# Mutations in a nanobody designed against a Neptuniibacter DUF3081 protein

A phenylalanine, placed where a strand gives way to a loop, is the most distinctive residue of the site considered here on a DUF3081 domain-containing protein from Neptuniibacter. All structures and binding effects below come from computation, and none has been measured in the laboratory.

Target sequence: MYSEKELKVDLVKTLSVFNTVLDHGEKLSDGHYLYSGIQAKHDQDGYTLTLLDSQVTLNLFFHNKYQAQFERRSHFDEFLHKIERIYHKHH

Starting nanobody (VHH): QVQLQESGGGLVQPGGSLRLSCAASGSISDLNRVGWYRQAPGKQREPVAISIGGPVRYYAEPVKGRFTISRDNAQNKVYLQMNSLKPEDTAVYYCWLLKVEDNEESWGQGTQVTVSS

A model of the two together, with the target as the first chain:
């Protein structure tokens, strides 16, 4: 598990993409949204926002804190590239 | 730096309603997190209602169904509608804003809400 202490995530782009997945994504049967290979969800109270793919889970909290789970740094880099592509498609 | 000013607090009977307002000195965007915290005497400041972005809203469990947060980005305002007030809602209510771009937090000075018969 890695956090903002070890990682550099562009939260402006990442949060914008979270909103994009909710706005443009397909709502799955489990209540998650899927768009361009990225799923988004949030807990019922909304204080944890989650972006994920098959290899990476990124949890976003209040006060610009976050945690990511991945096995390899290359998986996380690929995940962030997906985030960047979605961001630029809509901006 | 964004400055925040609360208004709308006061003394109200149990079961009553109040609407808090927060005026921001700068622009509020959909990416900014804005909302309300409260602090009762002898307790830690706790989140009450936060507009996180898009349609997502956080409400603390004790206030669900009774409190509603709204925001007007064009007027740089945030509101908290408080209905069915209870004595345990007595606290100083603080407006809070987090700018995602630079991780800059802003707090208002607080407005007192007192619910008592």
């Amino acid at each position: 598990m890695y956090s903002e202490k070890e990682l550099k995530v562009d939260l402006v782009k990442t949060l914008s993409v979270f909103n994009t997945v909710l706005d443009h994504g397909e709502k799955l049967s489990d209540g998650h949204y899927l768009y361009s290979g990225i799923q988004a969800k949030h807990d019922q109270d909304g204080y944890t926002l989650t972006l994920l793919d098959s290899q990476v889970t990124l949890n976003l909290f209040f006060h610009n804190k976050y945690q990511a789970q991945f096995e390899r740094r290359s998986h996380f880099d690929e995940f962030l590239h997906k985030i960047e592509r979605i961001y630029h498609k809509h901006h | 730096q964004v400055q925040l000013q609360e208004s709308g607090g006061g003394l109200v009977q149990p079961g009553g309603s109040l609407r808090l307002s927060c005026a921001a000195s700068g622009s509020i965007s959909d990416l900014n997190r804005v909302g309300w915290y409260r602090q009762a005497p002898g307790k830690q400041r706790e989140p009450v209602a936060i507009s996180i972005g898009g349609p997502v809203r956080y409400y603390a469990e004790p206030v669900k169904g009774r409190f509603t947060i709204s925001r007007d980005n064009a007027q740089n305002k945030v509101y908290l509608q408080m209905n069915s007030l209870k004595p345990e809602d007595t606290a100083v209510y603080y407006c809070w804003l987090l700018k995602v771009e630079d991780n800059e937090e802003s707090w208002g000075q607080g407005t007192q809400v007192t619910v008592s018969s």

Residues are numbered sequentially along each chain, not by an antibody scheme. Every mutation is in the binder, and each mutant is made from and compared with the baseline, the best design up to that point. The first baseline is the starting nanobody, which has no reliably modelled binding position.

## 1. Arg33Gln, Ile52Leu and Arg57Tyr

This mutant removes arginines from CDR1 and CDR2 and swaps a CDR2 isoleucine for its isomer. None of these residues has assignable contacts. Binding-wise, the variant is predicted to be essentially unchanged. Its placement remains uncertain, and the baseline stays.

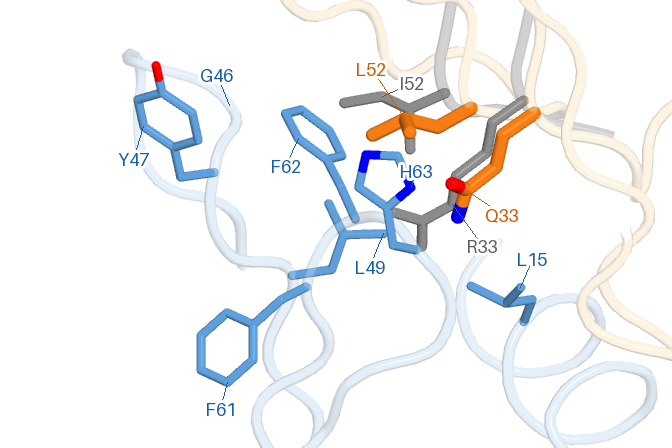
Ile52Leu and Arg33Gln are shown with target Leu49, Phe61 and Phe62, with old side chains gray, new ones orange and target residues blue. Each close-up shows one of several predicted models, with close polar atoms joined by dashes; the discussion ignores those that don't recur across predictions.

## 2. Tyr58Leu

An aliphatic side chain replaces a CDR2 tyrosine whose partners are undefined. The change hurts predicted binding. With neither design docked reliably, no contact explains the loss.

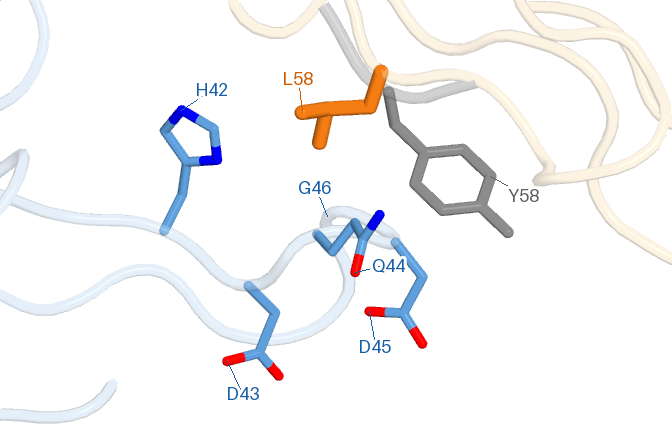
Tyr58Leu is shown with target His42 to Gly46, with the old binder laid onto the new pose.

## 3. Val56Asp

A negative charge replaces a CDR2 valine, again without known partners. Introduced into this binder, Val56Asp is a predicted setback. The complex stays unresolved, leaving the cause open.

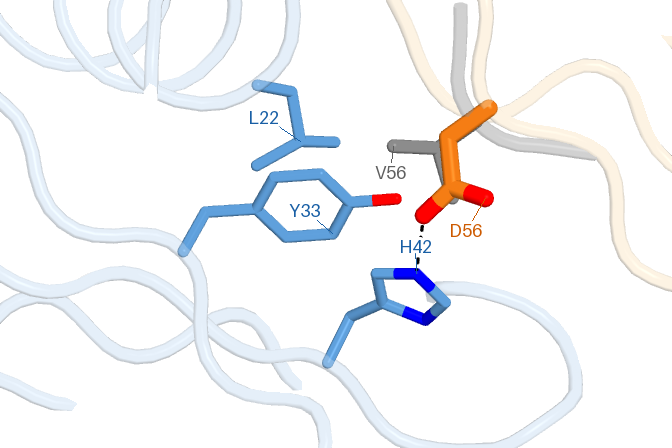
Val56Asp is shown with target Leu22, Tyr33 and His42, with the old binder laid onto the new pose.

## 4. Tyr58Lys, Val100Met and Asn103Thr

A lysine enters CDR2 alongside two CDR3 substitutions, all at positions lacking defined contacts. Binding-wise, the variant is predicted to be impaired. No dependable pose emerges, and the three effects cannot be separated.

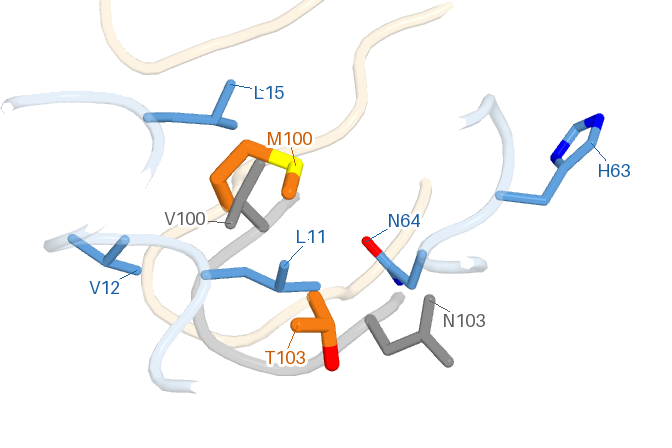
Val100Met and Asn103Thr are shown with target Leu11, Leu15, His63 and Asn64.

## 5. Arg57Ala

A long, charged CDR2 side chain with no established partner shrinks to a methyl group. The change helps predicted binding, and this mutant becomes the baseline. The nanobody now adopts a defined pose, but Ala57 makes no consistent contact with the target, so any benefit is presumably indirect.

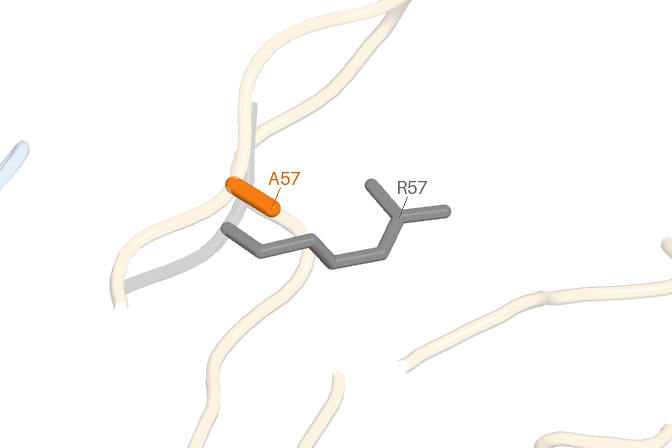
Arg57Ala is shown with no target residue close enough to draw.

## 6. Leu31Gly

Leu31 in CDR1 rests against the target's helical Leu15 and Ser16. Removing its side chain is a large setback for predicted binding. The defined pose disappears, probably because glycine cannot cover this partly hydrophobic surface and may also loosen the loop.

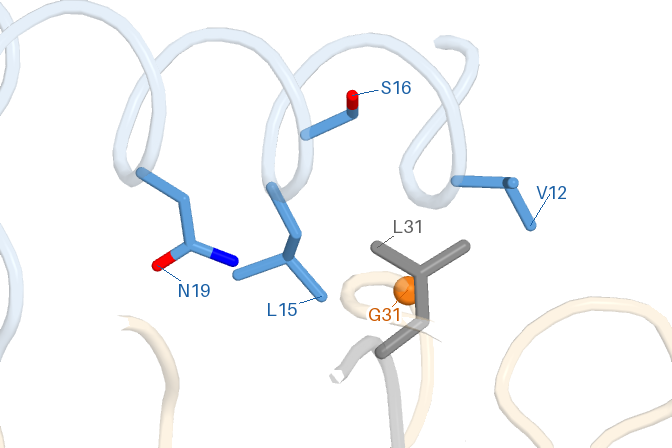
Leu31Gly is shown with target Val12, Leu15, Ser16 and Asn19.

## 7. Leu31Arg, Gly53Pro and Tyr58Asp

Besides Leu31 on the helix, this mutant alters Gly53, which grazes target Asn19, and Tyr58, which lies against the target's Asp45, Gly46 and Tyr47. Binding-wise, the variant is predicted to be severely impaired. It has no reliable placement. A charge against Leu15, a constrained backbone and a carboxylate near Asp45 could each contribute.

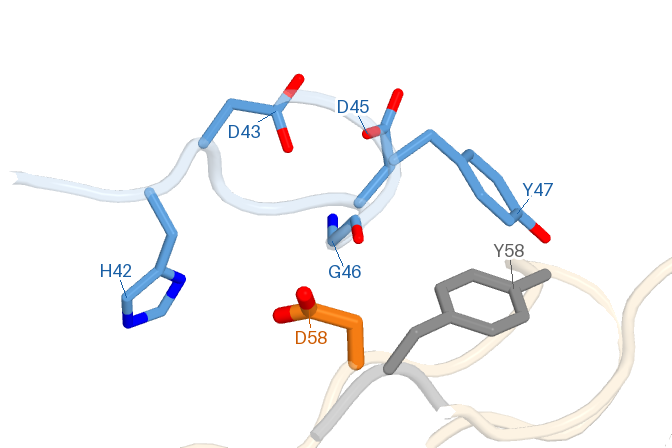
Tyr58Asp is shown with target Asp45, Gly46 and Tyr47.

## 8. Arg33Lys, Tyr58Arg and Asn103Ser

Arg33 hydrogen-bonds to the backbone of target Phe61, Tyr58 covers the Asp45 loop, and Asn103 leans on target Asn64. The combined change greatly hurts predicted binding. The pose is lost, so a positive charge at position 58 is apparently not enough to hold it, despite the nearby aspartate.

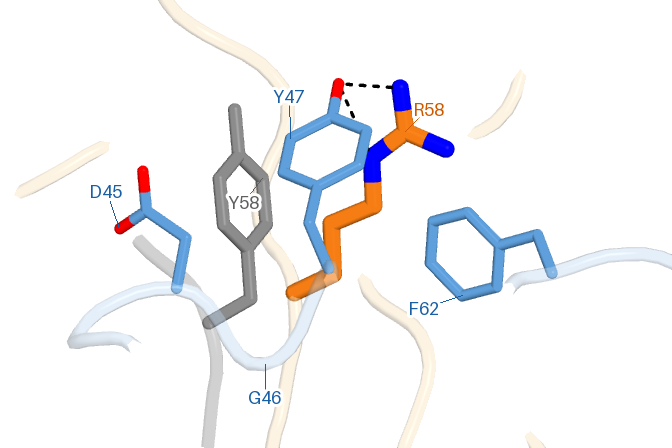
Tyr58Arg is shown with target Asp45, Gly46, Tyr47 and Phe62.

## 9. Arg33Asp, Val56Ile and Val100Asn

Arg33 bonds to the target's Phe61 backbone, Val56 touches its His42, and Val100 meets its Leu11 and Leu15. Introduced together, the mutations are a major predicted setback. Docking becomes uncertain. Aspartate cannot donate arginine's hydrogen bond, and asparagine is a poor partner for leucines, although neither is tested alone.

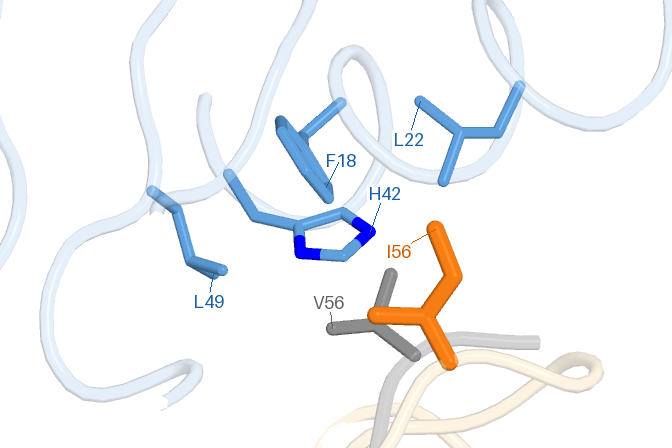
Val56Ile is shown with target Phe18, Leu22 and His42, with the variant laid onto the earlier pose.

## 10. Tyr58Trp

A larger aromatic replaces the tyrosine lying on target Asp45, Gly46 and Tyr47. Binding-wise, the variant is predicted to be impaired. No reliable pose remains, suggesting that the loop needs a particular shape and not merely an aromatic ring.

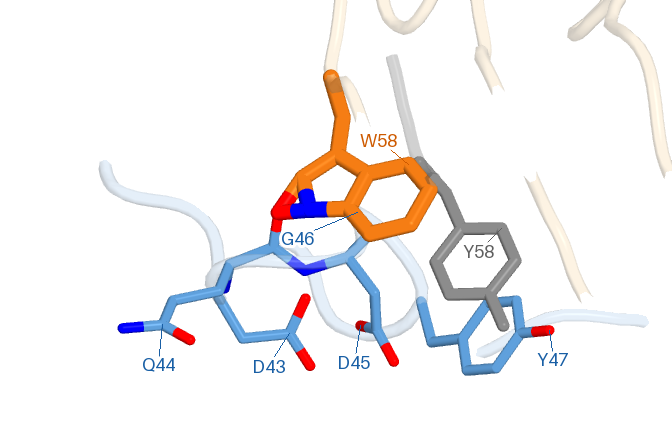
Tyr58Trp is shown with target Asp43 to Tyr47.

## 11. Asp30Ser, Leu31Ile and Ala57Arg

In CDR1, Asp30 grazes target Asn19 and Leu31 contacts Leu15 and Ser16. Ala57, with no lasting contact, reverts to arginine. The change greatly helps predicted binding, and all three mutations pass into the new baseline.

Ser30 still only brushes Asn19 and Arg57 has no steady partner, but Ile31 adds target Val12 to its contacts. Elsewhere, the binder's Gly54 backbone gains a hydrogen bond to Asn19, Trp96 and Leu98 settle against Phe62, and Glu61 no longer sits near the like-charged Asp45. Arg33 loses its bond to Phe61, and Tyr58 its contact with Gly46.

Because the starting nanobody also has Arg57, the large predicted gain over it belongs to the CDR1 pair. The β-branched isoleucine may fit the helix better, but its share cannot be separated from that of Ser30.

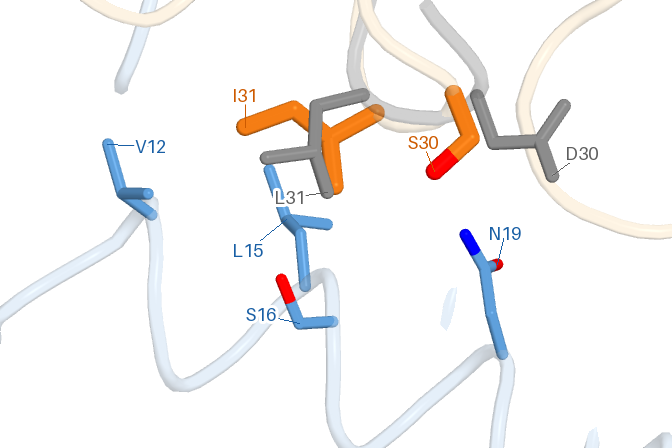
Leu31Ile and Asp30Ser are shown with target Val12, Leu15, Ser16 and Asn19.

## 12. Pro55Gln, Tyr58Arg and Glu105Arg

Pro55 sits on target Leu22, Tyr58 on Asp45 and Tyr47, and CDR3 Glu105 on His63. Introduced into this binder, the mutations are a large predicted setback. The nanobody loses its defined position, perhaps because two rings give way to flexible polar chains while the charge beside His63 reverses.

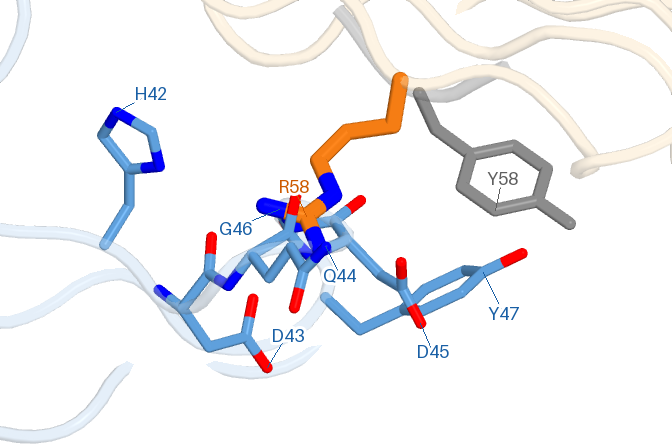
Tyr58Arg is shown with target His42 to Tyr47, with the variant laid onto the earlier pose.

## 13. Ile31Lys, Tyr58Ala and Val100Pro

Ile31 and Val100 both contact the target helix around Leu15, Val100 also hydrogen-bonds through its backbone to target Asn64, and Tyr58 covers the Asp45 loop. Binding-wise, the variant is predicted to be severely impaired. No pose is dependable. Plausible contributors are lysine's charge on a nonpolar patch, the missing ring and proline's lack of a backbone NH.

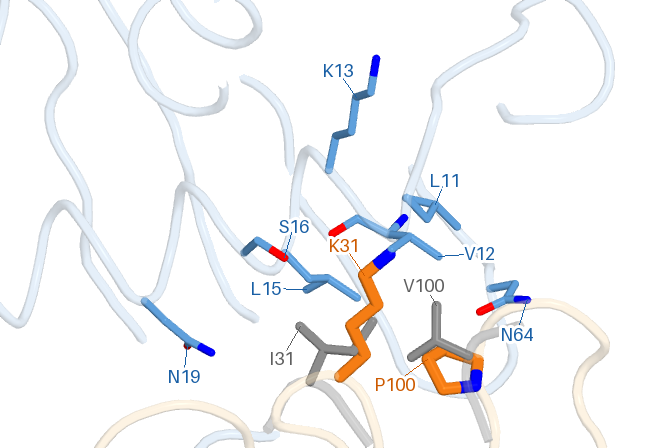
Val100Pro and Ile31Lys are shown with target Leu11, Val12, Leu15 and Asn64, with the variant laid onto the earlier pose.

## 14. Arg33Leu

In this baseline, Arg33 lies against target Phe62. The change to leucine sharply hurts predicted binding. The pose dissolves even though leucine is hydrophobic, suggesting that arginine's reach or its flat, cationic guanidinium suits the aromatic ring.

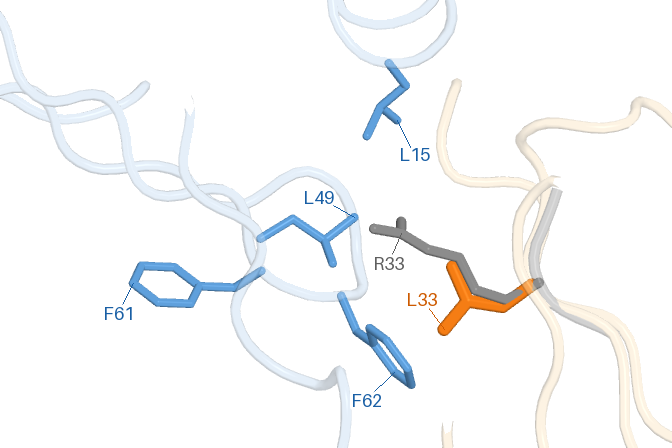
Arg33Leu is shown with target Leu49, Phe61 and Phe62, with the variant laid onto the earlier pose.

## 15. Tyr58Asn

A small amide replaces the ring touching target Asp45 and Tyr47. Introduced into this binder, Tyr58Asn is a major predicted setback. Asn58 still contacts Asp45 and gains a hydrogen bond to its backbone, but no longer reaches Tyr47. The new bond apparently cannot make up for the lost aromatic packing.

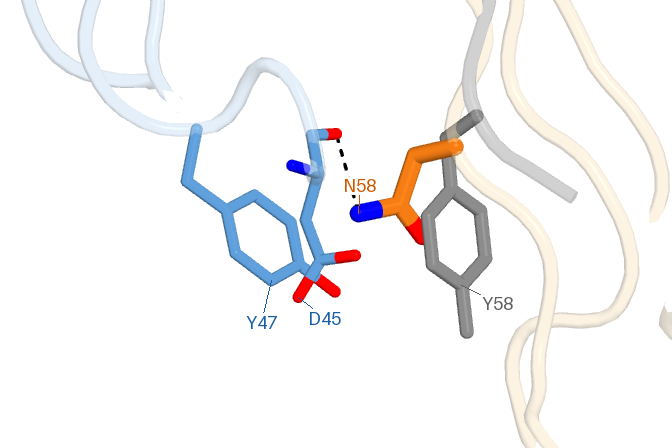
Tyr58Asn is shown with target Asp45 and Tyr47.

## 16. Gly53Arg, Val56Tyr and Tyr58Gly

Within CDR2, Gly53 skims target Asn19, Val56 nestles against Phe18 and His42, and Tyr58 meets Asp45 and Tyr47. Binding-wise, the variant is predicted to be greatly impaired. It cannot be placed reliably. Added bulk at positions 53 and 56 may crowd the interface while Gly58 leaves the target loop uncovered.

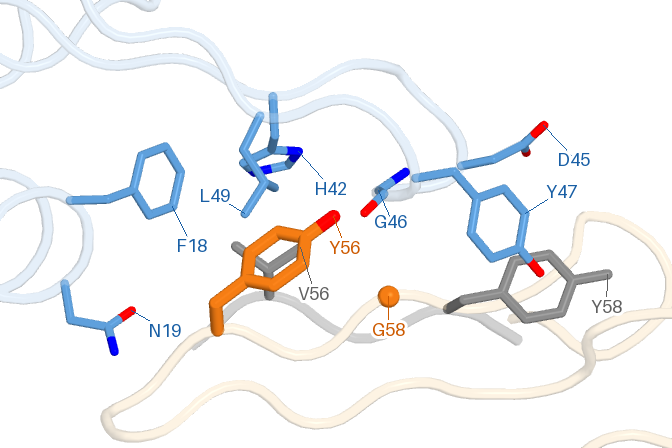
Val56Tyr and Tyr58Gly are shown with target Phe18, His42, Asp45 and Tyr47.

## 17. Val56Ala, Leu98Ile and Asn103Asp

Val56 contacts target Phe18 and His42, and CDR3 Leu98 contacts Phe62 and His63. Asn103 lies against His63 and Asn64 and hydrogen-bonds to the His63 backbone. The combined change greatly hurts predicted binding.

The pose shifts: Ala56 keeps only His42, Ile98 keeps only Phe62, and Asp103 loses the hydrogen bond and merely brushes its partners. Arg33 gains target Leu49, but the Ile31–Val12, Ile52–Phe62 and Gly54–Asn19 contacts between binder and target vanish. Modest changes in shape and hydrogen bonding together seem to unseat all three CDRs.

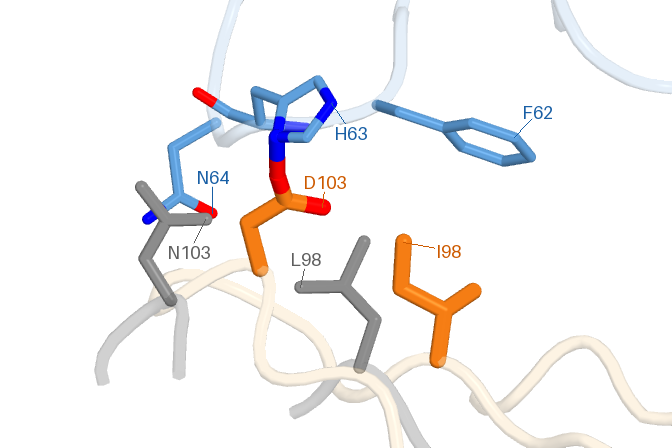
Asn103Asp and Leu98Ile are shown with target Phe62, His63 and Asn64.

## 18. Ser30Thr, Arg33Lys and Leu98Val

Ser30 lightly touches target Asn19, while Arg33 and Leu98 share Phe62, with Leu98 also reaching His63. Introduced together, these conservative mutations are a large predicted setback. The pose is no longer defined. Lysine retains the charge without the guanidinium, and valine is shorter than leucine, so poorer coverage of Phe62 is a possible cause.

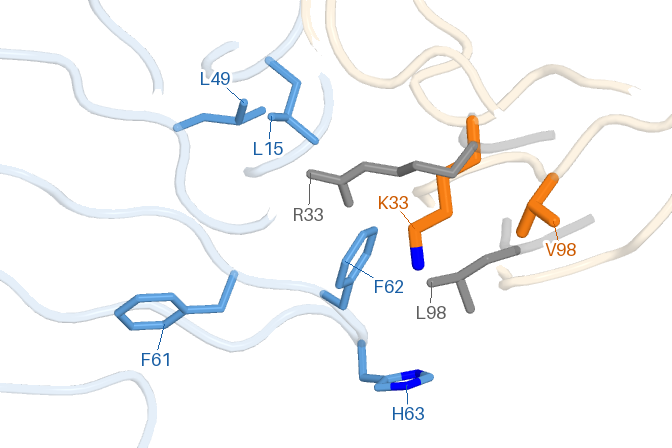
Arg33Lys and Leu98Val are shown with target Phe61, Phe62 and His63.

## What the predictions favor

The best design is mutant 11, which differs from the start only by Asp30Ser and Leu31Ile. It has a confidently modelled interface and far better predicted binding.

Final sequence: QVQLQESGGGLVQPGGSLRLSCAASGSISSINRVGWYRQAPGKQREPVAISIGGPVRYYAEPVKGRFTISRDNAQNKVYLQMNSLKPEDTAVYYCWLLKVEDNEESWGQGTQVTVSS

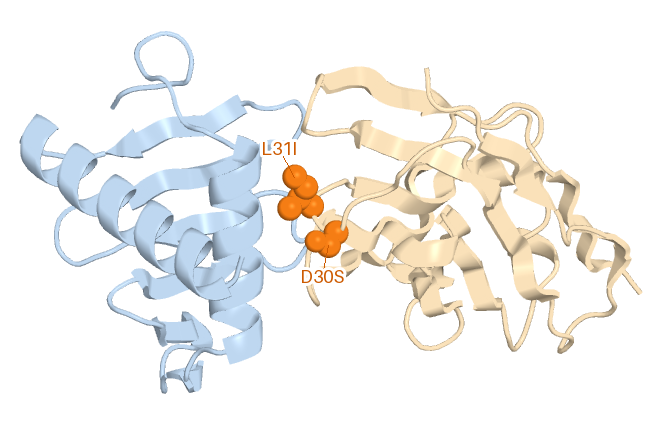
The final complex is shown with the target pale blue, the binder pale orange and side chains that differ from the start as orange spheres.

The predictions favor enclosing target Phe62 with the binder's Arg33, Ile52, Trp96 and Leu98. On the target helix, they favor compact nonpolar side chains: Ile31 on Val12 and Leu15, Val100 on Leu11 and Leu15, Val56 on Phe18, and Pro55 on Leu22. Serine accompanies Ile31 at position 30, while position 57 makes no steady contact.

At the target's loops, the models prefer Tyr58 against Asp45 and Tyr47, and Asn103 bonded to the His63 backbone, with Glu105 alongside. The backbones of binder Gly54 and Val100 add hydrogen bonds to Asn19 and Asn64.

The clearest changes to avoid, each tested alone, are replacing Tyr58 with leucine, tryptophan or asparagine, removing the side chain at 31, and placing leucine at 33 or aspartate at 56. Charges at 31, proline or asparagine at 100 and β-branching at 98 also appear disfavored, although only in combined mutants.